The target is a glyoxalase, or possibly one domain of it. Its binding site spans β-strands rich in aromatic and other hydrophobic side chains, together with the surrounding loops.

Target sequence: MNRVTHFEIPSEHPEVSMKFFADVFGWKFEQFCEQQYWLAISGDESTPGINGAIMKPVERNQPVCNTINVQNLDETIQKIEKAGGKIVKPKFAIPSYGWLAFFMDTDGNCHGIVEEDKAAR

The starting binder is a 78-residue, three-helix minibinder: GVDELLERIRELMLKAVEKAGAKDLENLAHLYIGYSTGFVMAVLENLNEEEAKKAYEKHNKMGIEVFDKYLKKIEKEQ

Predicted structure:
């Protein structure tokens, strides 16, 4: 827990970006449900690393986003605020998947946090 | 209003989750996380309450579209 487990890389030209990561690093891509969102399989699950995605940005200045899995979202939110961070999207559920929030760290970088919880509604 | 949009997106999320397998659930969640990052950037760029509210409404409408598009695709595959 408390590790980065997923990333999204926004790209105005996803096909060009996918070719770049495939050619340089051997990543594999699968478009999800005809969305402007491509799953990025960065390697064999038996090796160190994490998977992510390449997506068409929905906002011009959308950053690369890392998502941190945590054991207790409410506790993590309190720690973030005490440490000088700011919650910029409050806790919400993705039903059967878990609880999520977004925060800005002390340098203004945006991050996601998730507590996996099959009972989330 | 914003409350109506939130209820609609919750309804669509519940329907999508009901139809998703374990693989699709994780992928749907990550897709919505990507959209949420865009929303956060829009809020961070808009420093007043009126503009932030507008970004929030845009985000909820896009979330509805994401889950609705998934449900329509699954219906075609049935």
């Amino acid at each position: 827990m408390n590790r980065v487990t997923h990333f999204e890389i926004p790209s105005e030209h996803p096909e060009v970006s996918m070719k770049f990561f495939a050619d340089v690093f051997g990543w594999k891509f699968e478009q999800f449900c005809e969305q402007q969102y491509w799953l990025a399989i960065s390697g064999d699950e038996s090796t160190p690393g994490i998977n992510g995605a390449i997506m068409k940005p929905v906002e011009r200045n959308q950053p690369v986003c890392n998502t941190i899995n945590v054991q207790n979202l409410d506790e993590t939110i309190q720690k973030i605020e005490k440490a000088g961070g700011k919650i910029v999207k409050p806790k919400f559920a993705i039903p059967s998947y878990g609880w999520l929030a977004f925060f800005m760290d002390t340098d203004g970088n945006c991050h996601g946090i998730v507590e996996e919880d099959k009972a989330a509604r | 209003g914003v409350d109506e949009l939130l209820e609609r997106i919750r309804e669509l999320m519940l329907k999508a989750v009901e139809k998703a397998g374990a693989k699709d659930l994780e992928n749907l969640a990550h897709l919505y996380i990507g959209y949420s990052t865009g929303f956060v950037m829009a809020v961070l760029e808009n420093l007043n309450e009126e503009e932030a509210k507008k970004a929030y409404e845009k985000h909820n409408k896009m979330g509805i579209e994401v889950f609705d598009k998934y449900l329509k695709k699954i219906e075609k595959e049935q």

Every structure and binding outcome here comes from computation rather than measurement. At the start, binder helix 2 supplies most of the interface, while helix 1 rests on target Pro95. Each variant makes substitutions in the current lead, initially the starting binder, and is compared with it.

Q: Does I33N/H59E/K69T weaken binding?

A: No, predicted binding looks about the same, and the lead stays. Binder Asn33 keeps isoleucine's contacts with target Leu100 and Phe102 and adds a hydrogen bond to Thr67. Binder Glu59 turns a hydrogen bond with target Lys89 into a salt bridge, while binder Thr69 trades target Glu34 for Cys33. Lost hydrogen bonds to target His6 and Gln62 may offset the gains.

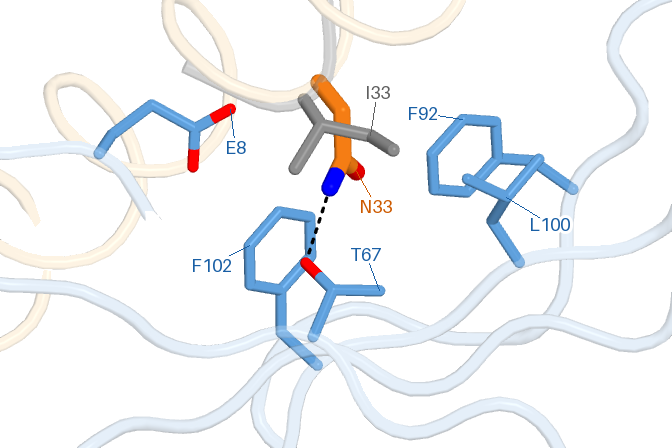
I33N, with the old side chain gray, the new one orange, and target residues including Thr67, Leu100 and Phe102 blue. These views use one predicted model apiece and draw its polar contacts as dashes; a bond that most other predictions lack is treated as absent in the text.

Q: How is the thermodynamic favourability of binding affected by E11S/I74V?

A: It is predicted to go up, and this variant becomes the current lead. The substitutions lie in helices 1 and 3, and neither position touches the target consistently before or after, so contacts do not explain the gain.

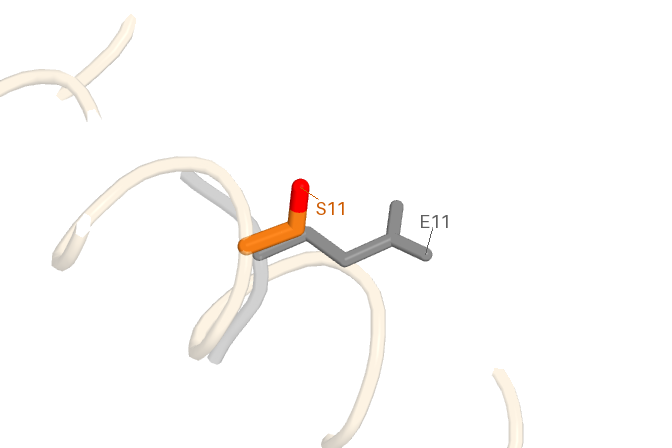
E11S, with no target residue near enough to draw.

Q: What verdict would you give R10D/M13I/L44F?

A: Unfavourable; predicted binding goes down. In helix 1, binder Asp10 loses arginine's hydrogen bond to the backbone of target Arg121, while binder Ile13 still meets target Pro95. In helix 2, binder Phe44 extends its reach from target Met104 to Lys86 and Val88. The extra packing may not repay the lost bond.

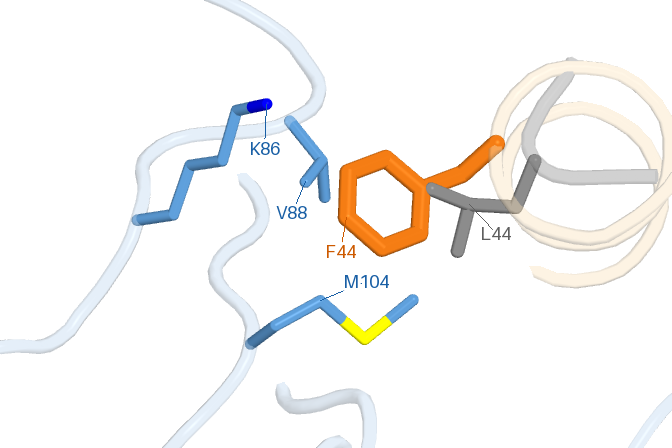
L44F beside target Lys86, Val88 and Met104.

Q: How does M41R/K73E look for binding?

A: Poor; modelled binding deteriorates. Binder Arg41 keeps methionine's contact with target Pro63 and hydrogen-bonds to the backbone of Asn61. Binder Glu73 still touches target Cys33 but brings negative charge near Glu34. That repulsion, or the cost of partly burying arginine, could be responsible.

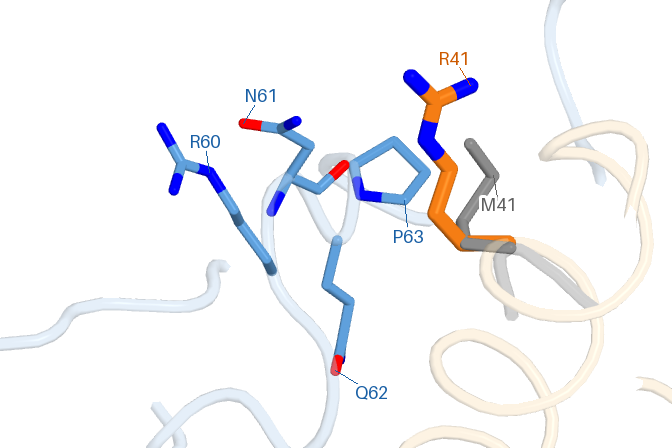
M41R beside target Asn61, Gln62 and Pro63.

Q: What binding outcome would you expect from E26I/L31S/K69T?

A: Binding is predicted to improve greatly, and all three substitutions are carried forward. In helix 2, binder residue 26 only grazes target Tyr97 either way, and binder Ser31 keeps leucine's contacts with target Phe32 and Tyr37 but releases Gln35. Binder Thr69 lets go of target Glu34.

The binder also repositions. Helix 1 leaves target Pro95, and binder Leu5, Ala16 and Lys19 now meet target Val58, Gln35 and Cys33, respectively. This new placement plausibly matters more than any single contact.

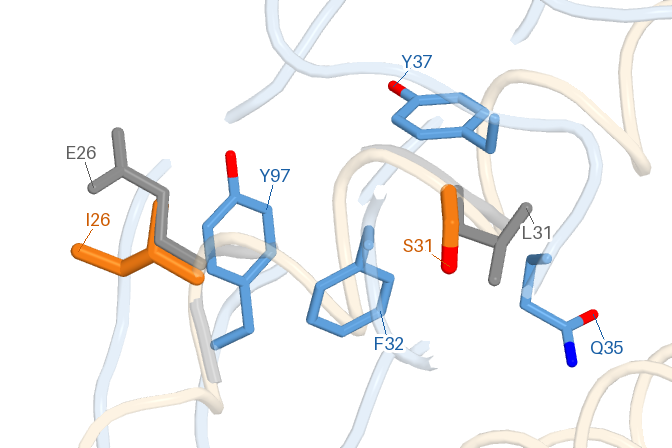
L31S and E26I with target Phe32, Gln35, Tyr37 and Tyr97.

Q: Does I26E/S31L weaken binding?

A: Yes, the prediction is much weaker. Binder Glu26 still just brushes target Tyr97, binder Leu31 regains target Gln35, and helix 1 returns to target Pro95. Since binder Thr69 remains, K69T appears insufficient to produce the previous gain.

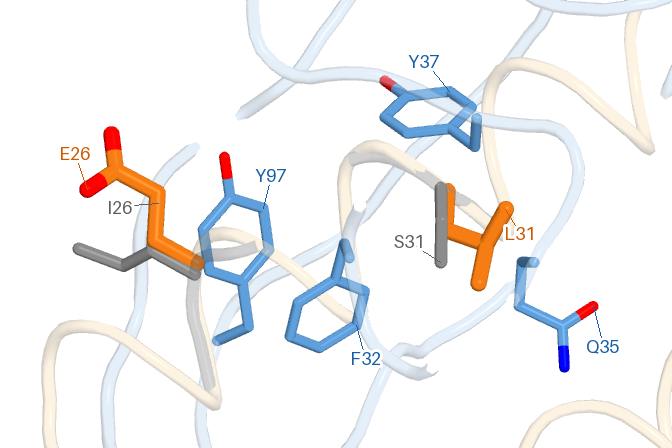
S31L and I26E with target Phe32, Gln35, Tyr37 and Tyr97.

Q: What happens to the favourability of binding with L28I/N60S/F67Y?

A: It is predicted to fall sharply. In the lead, binder Leu28 lies against target Phe32, binder Asn60 hydrogen-bonds to target Lys89, and binder Phe67 covers target Ile94 and Pro95. Altered branching, shorter reach and an added hydroxyl could disturb these respective contacts, but the variant cannot be placed reliably, so the cause is uncertain.

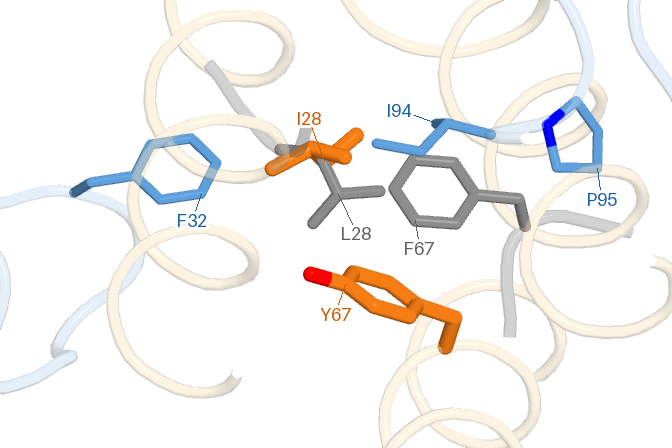
F67Y and L28I, laid onto the lead's pose, with target Phe32, Ile94 and Pro95.

Q: What is your verdict on S31L/K72E?

A: Strongly unfavourable; computed binding drops far below the lead's. Binder Leu31 again touches target Gln35, and helix 1 moves back to target Pro95. Binder residue 72, in helix 3, has no lasting contact in either form. Binder Ile26 is retained, so leucine at 31 is the likelier cause of the shift.

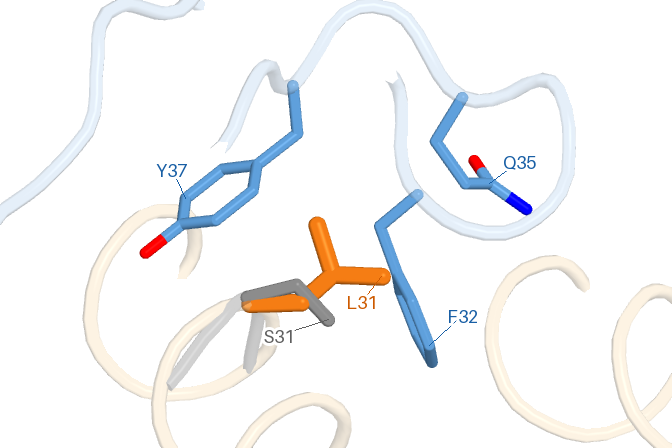
S31L beside target Phe32, Gln35 and Tyr37.

Q: How does S31L/I33M/N60D look?

A: Very poor; predicted binding deteriorates markedly. Binder Met33 adds target Thr67 to its packing partners, but binder Asp60 loses the hydrogen bond to target Lys89. With binder Leu31 against target Gln35, the earlier placement returns.

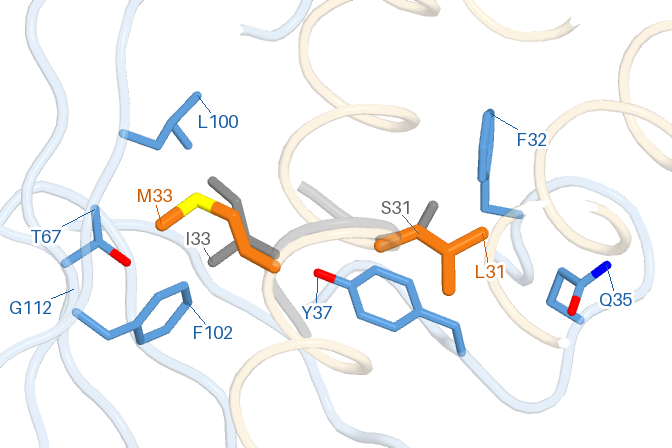
I33M and S31L with target residues including Gln35, Thr67, Leu100 and Phe102.

Q: How would you expect G34D/Y56F to compare with the current lead?

A: Binding is expected to be severely impaired. In helix 2, binder Asp34 gains hydrogen bonds to target His6 and Tyr37, but puts a carboxylate near target Glu8 where glycine has no side chain. In helix 3, binder Phe56 loses tyrosine's hydrogen bond to the backbone of target Val88, along with its packing against Val88, Lys89 and Pro90. Helix 1 shifts back to target Pro95 even with binder Ser31 present. Either substitution could be responsible.

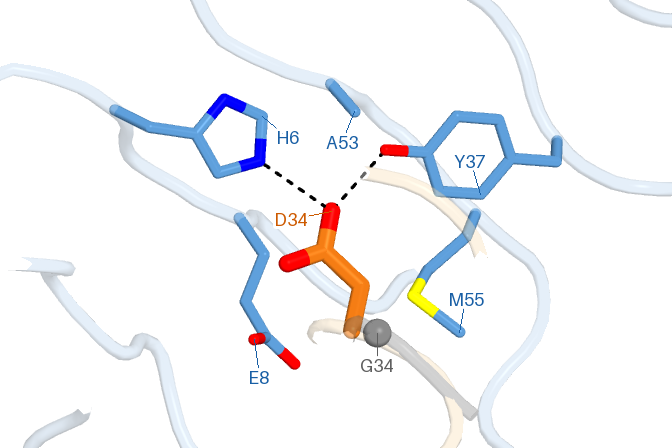
G34D among target residues including His6, Glu8 and Tyr37.

Q: Does R10E/I26E/S31L weaken binding?

A: Yes, by a large predicted margin. Binder residue 10 stays off the target, and binder residue 26 remains at the fringe of target Tyr97. Binder Leu31 contacts target Gln35 and the old placement reappears, just as it does without R10E.

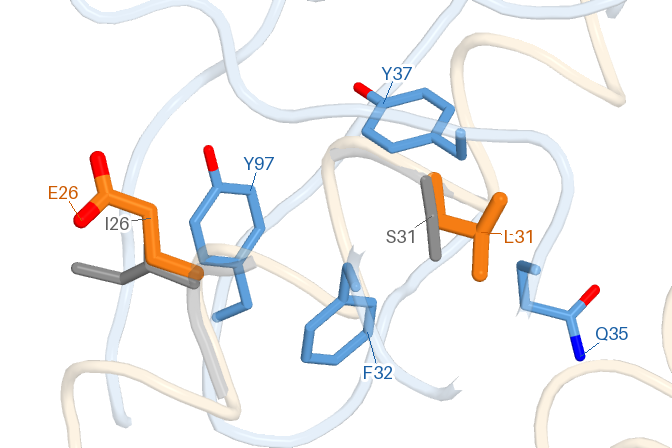
S31L and I26E near target Phe32, Gln35, Tyr37 and Tyr97.

Q: How does L25F/S31L/I33M affect the favourability of binding?

A: It goes down steeply in the prediction. In helix 2, binder Phe25 exchanges target Ser96 for Ile94, Pro95 and Tyr97, while binder Met33 keeps target Leu100 and Phe102. Binder Leu31 once more touches target Gln35 as helix 1 moves back, and the added aromatic packing apparently cannot compensate.

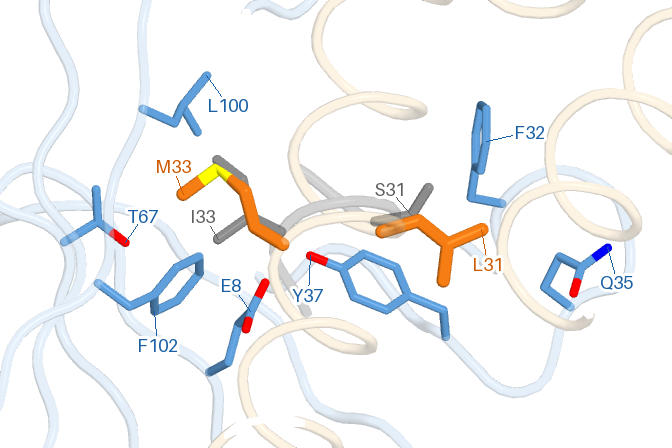
I33M and S31L with target residues including Phe32, Gln35, Leu100 and Phe102.

Q: What verdict does L12Q/A20F/N60W earn?

A: Unfavourable; modelled binding goes down a long way. Two marginal binder positions engage more closely: Gln12 makes a backbone hydrogen bond with target Gln35, and binder Phe20, in a loop, rests on target Cys33. Binder Trp60 gives up the hydrogen bond to target Lys89 to lie against Phe92, Ala93 and Trp99. Its bulk may suit this spot poorly, though the contacts do not clearly explain so large a loss.

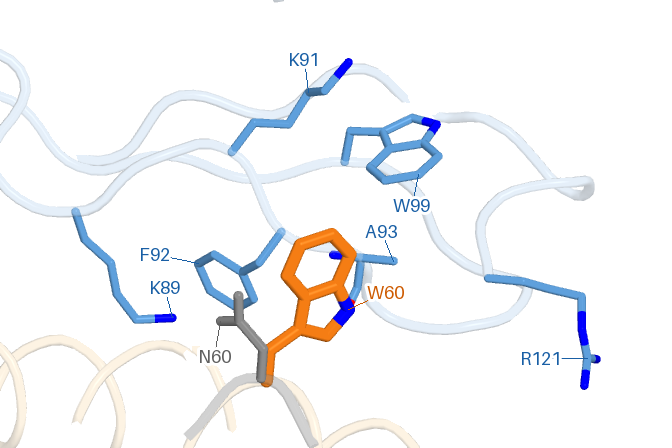
N60W near target residues including Lys89, Phe92, Ala93 and Trp99.

Q: How does R8I/A16Y/S36Y look for binding?

A: Poor; predicted binding is far weaker. In the lead, binder Arg8 skims target Val58, while the small binder residues Ala16 and Ser36 fit against target Gln35 and Phe102, respectively. Tyrosines might crowd those spaces, but no dependable model of this complex emerges to confirm it.

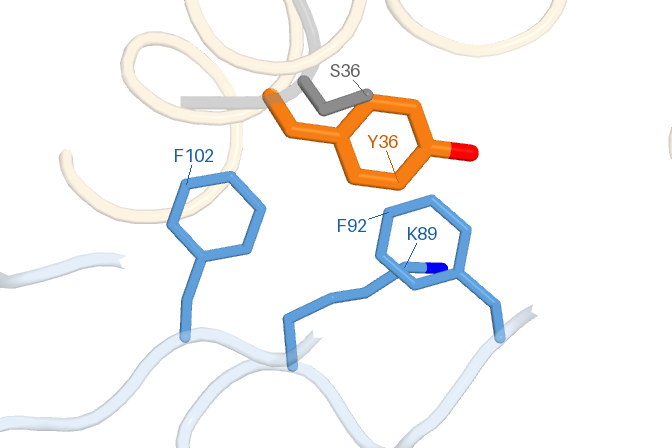
S36Y with target Lys89, Phe92 and Phe102.

Q: What outcome would you anticipate for G34L/T37V?

A: Predicted binding is heavily impaired relative to the lead. Binder Leu34 adds packing against target Glu8, Tyr37 and Met55, and binder Val37 adds target Phe102 to threonine's contacts with Pro63 and Cys65. However, binder His30 loses its backbone hydrogen bond with target Tyr37. Leucine may disturb the close fit that glycine allows.

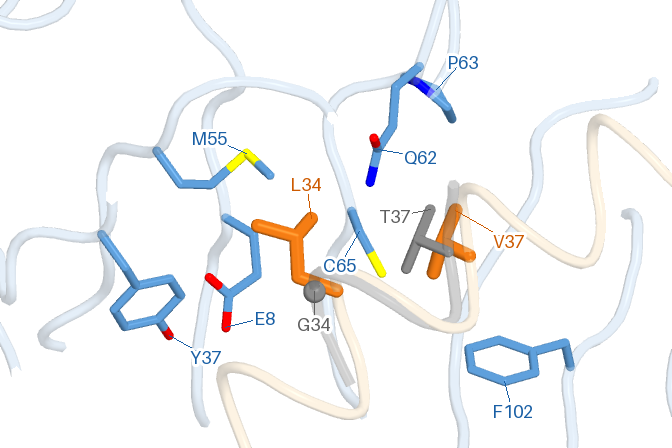
T37V and G34L with target residues including Glu8, Tyr37, Pro63 and Phe102.

Q: Does S31F/N60D weaken binding?

A: No, computed binding is about level, and the lead is kept. Binder Asp60 replaces a hydrogen bond to target Lys89 with a salt bridge, while binder Tyr35 loses its hydrogen bond to target Gln35. Binder Phe31 touches target Phe32, Gln35 and Tyr37, as leucine does, yet the placement holds. Neither bulk nor contact with target Gln35 therefore seems enough to explain the leucine results, although the salt bridge could mask a cost.

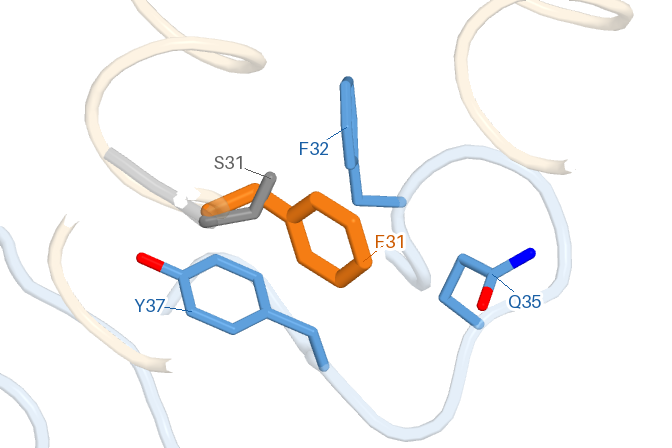
S31F beside target Phe32, Gln35 and Tyr37.

The best design overall carries E11S/E26I/L31S/K69T/I74V. It has a confidently modelled interface and is predicted to bind far better than the starting binder.

Final sequence: GVDELLERIRSLMLKAVEKAGAKDLINLAHSYIGYSTGFVMAVLENLNEEEAKKAYEKHNKMGIEVFDTYLKKVEKEQ

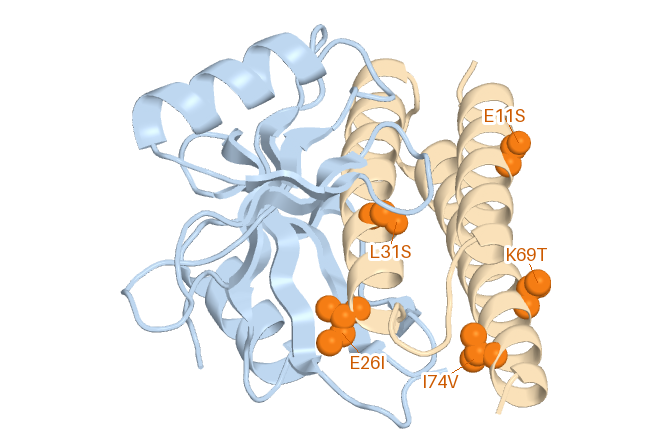
The final complex, with the target pale blue, the binder pale orange and the side chains that differ from the start as orange spheres.

The predictions favour a binder whose helix 2 carries the interface, largely through hydrophobic packing: Leu28 on target Phe32, Ile33 on target Leu100 and Phe102, Tyr35 on target Met55 and Val58, and Met41 on target Pro63. They also favour the placement that brings binder Leu5, Ala16 and Lys19 to the target loops around Val58 and Gln35, with binder Lys19 salt-bridged to target Glu34. Serine at binder position 31 accompanies that placement, and phenylalanine is tolerated there alongside Asp60.

On helix 3, the favoured design uses Tyr56 to hydrogen-bond to the backbone of target Val88, polar side chains at 59 and 60 to engage target Lys89, and Phe67 to cover target Ile94 and Pro95. Glycine at binder position 34 and small side chains at 16 and 36 look worth keeping, though each is only tested together with other substitutions.

The predictions argue most consistently against leucine at binder position 31, and more tentatively against acidic side chains close to target Glu8 or Glu34. They favour preserving the binder's placement and existing hydrogen bonds over simply adding contacts.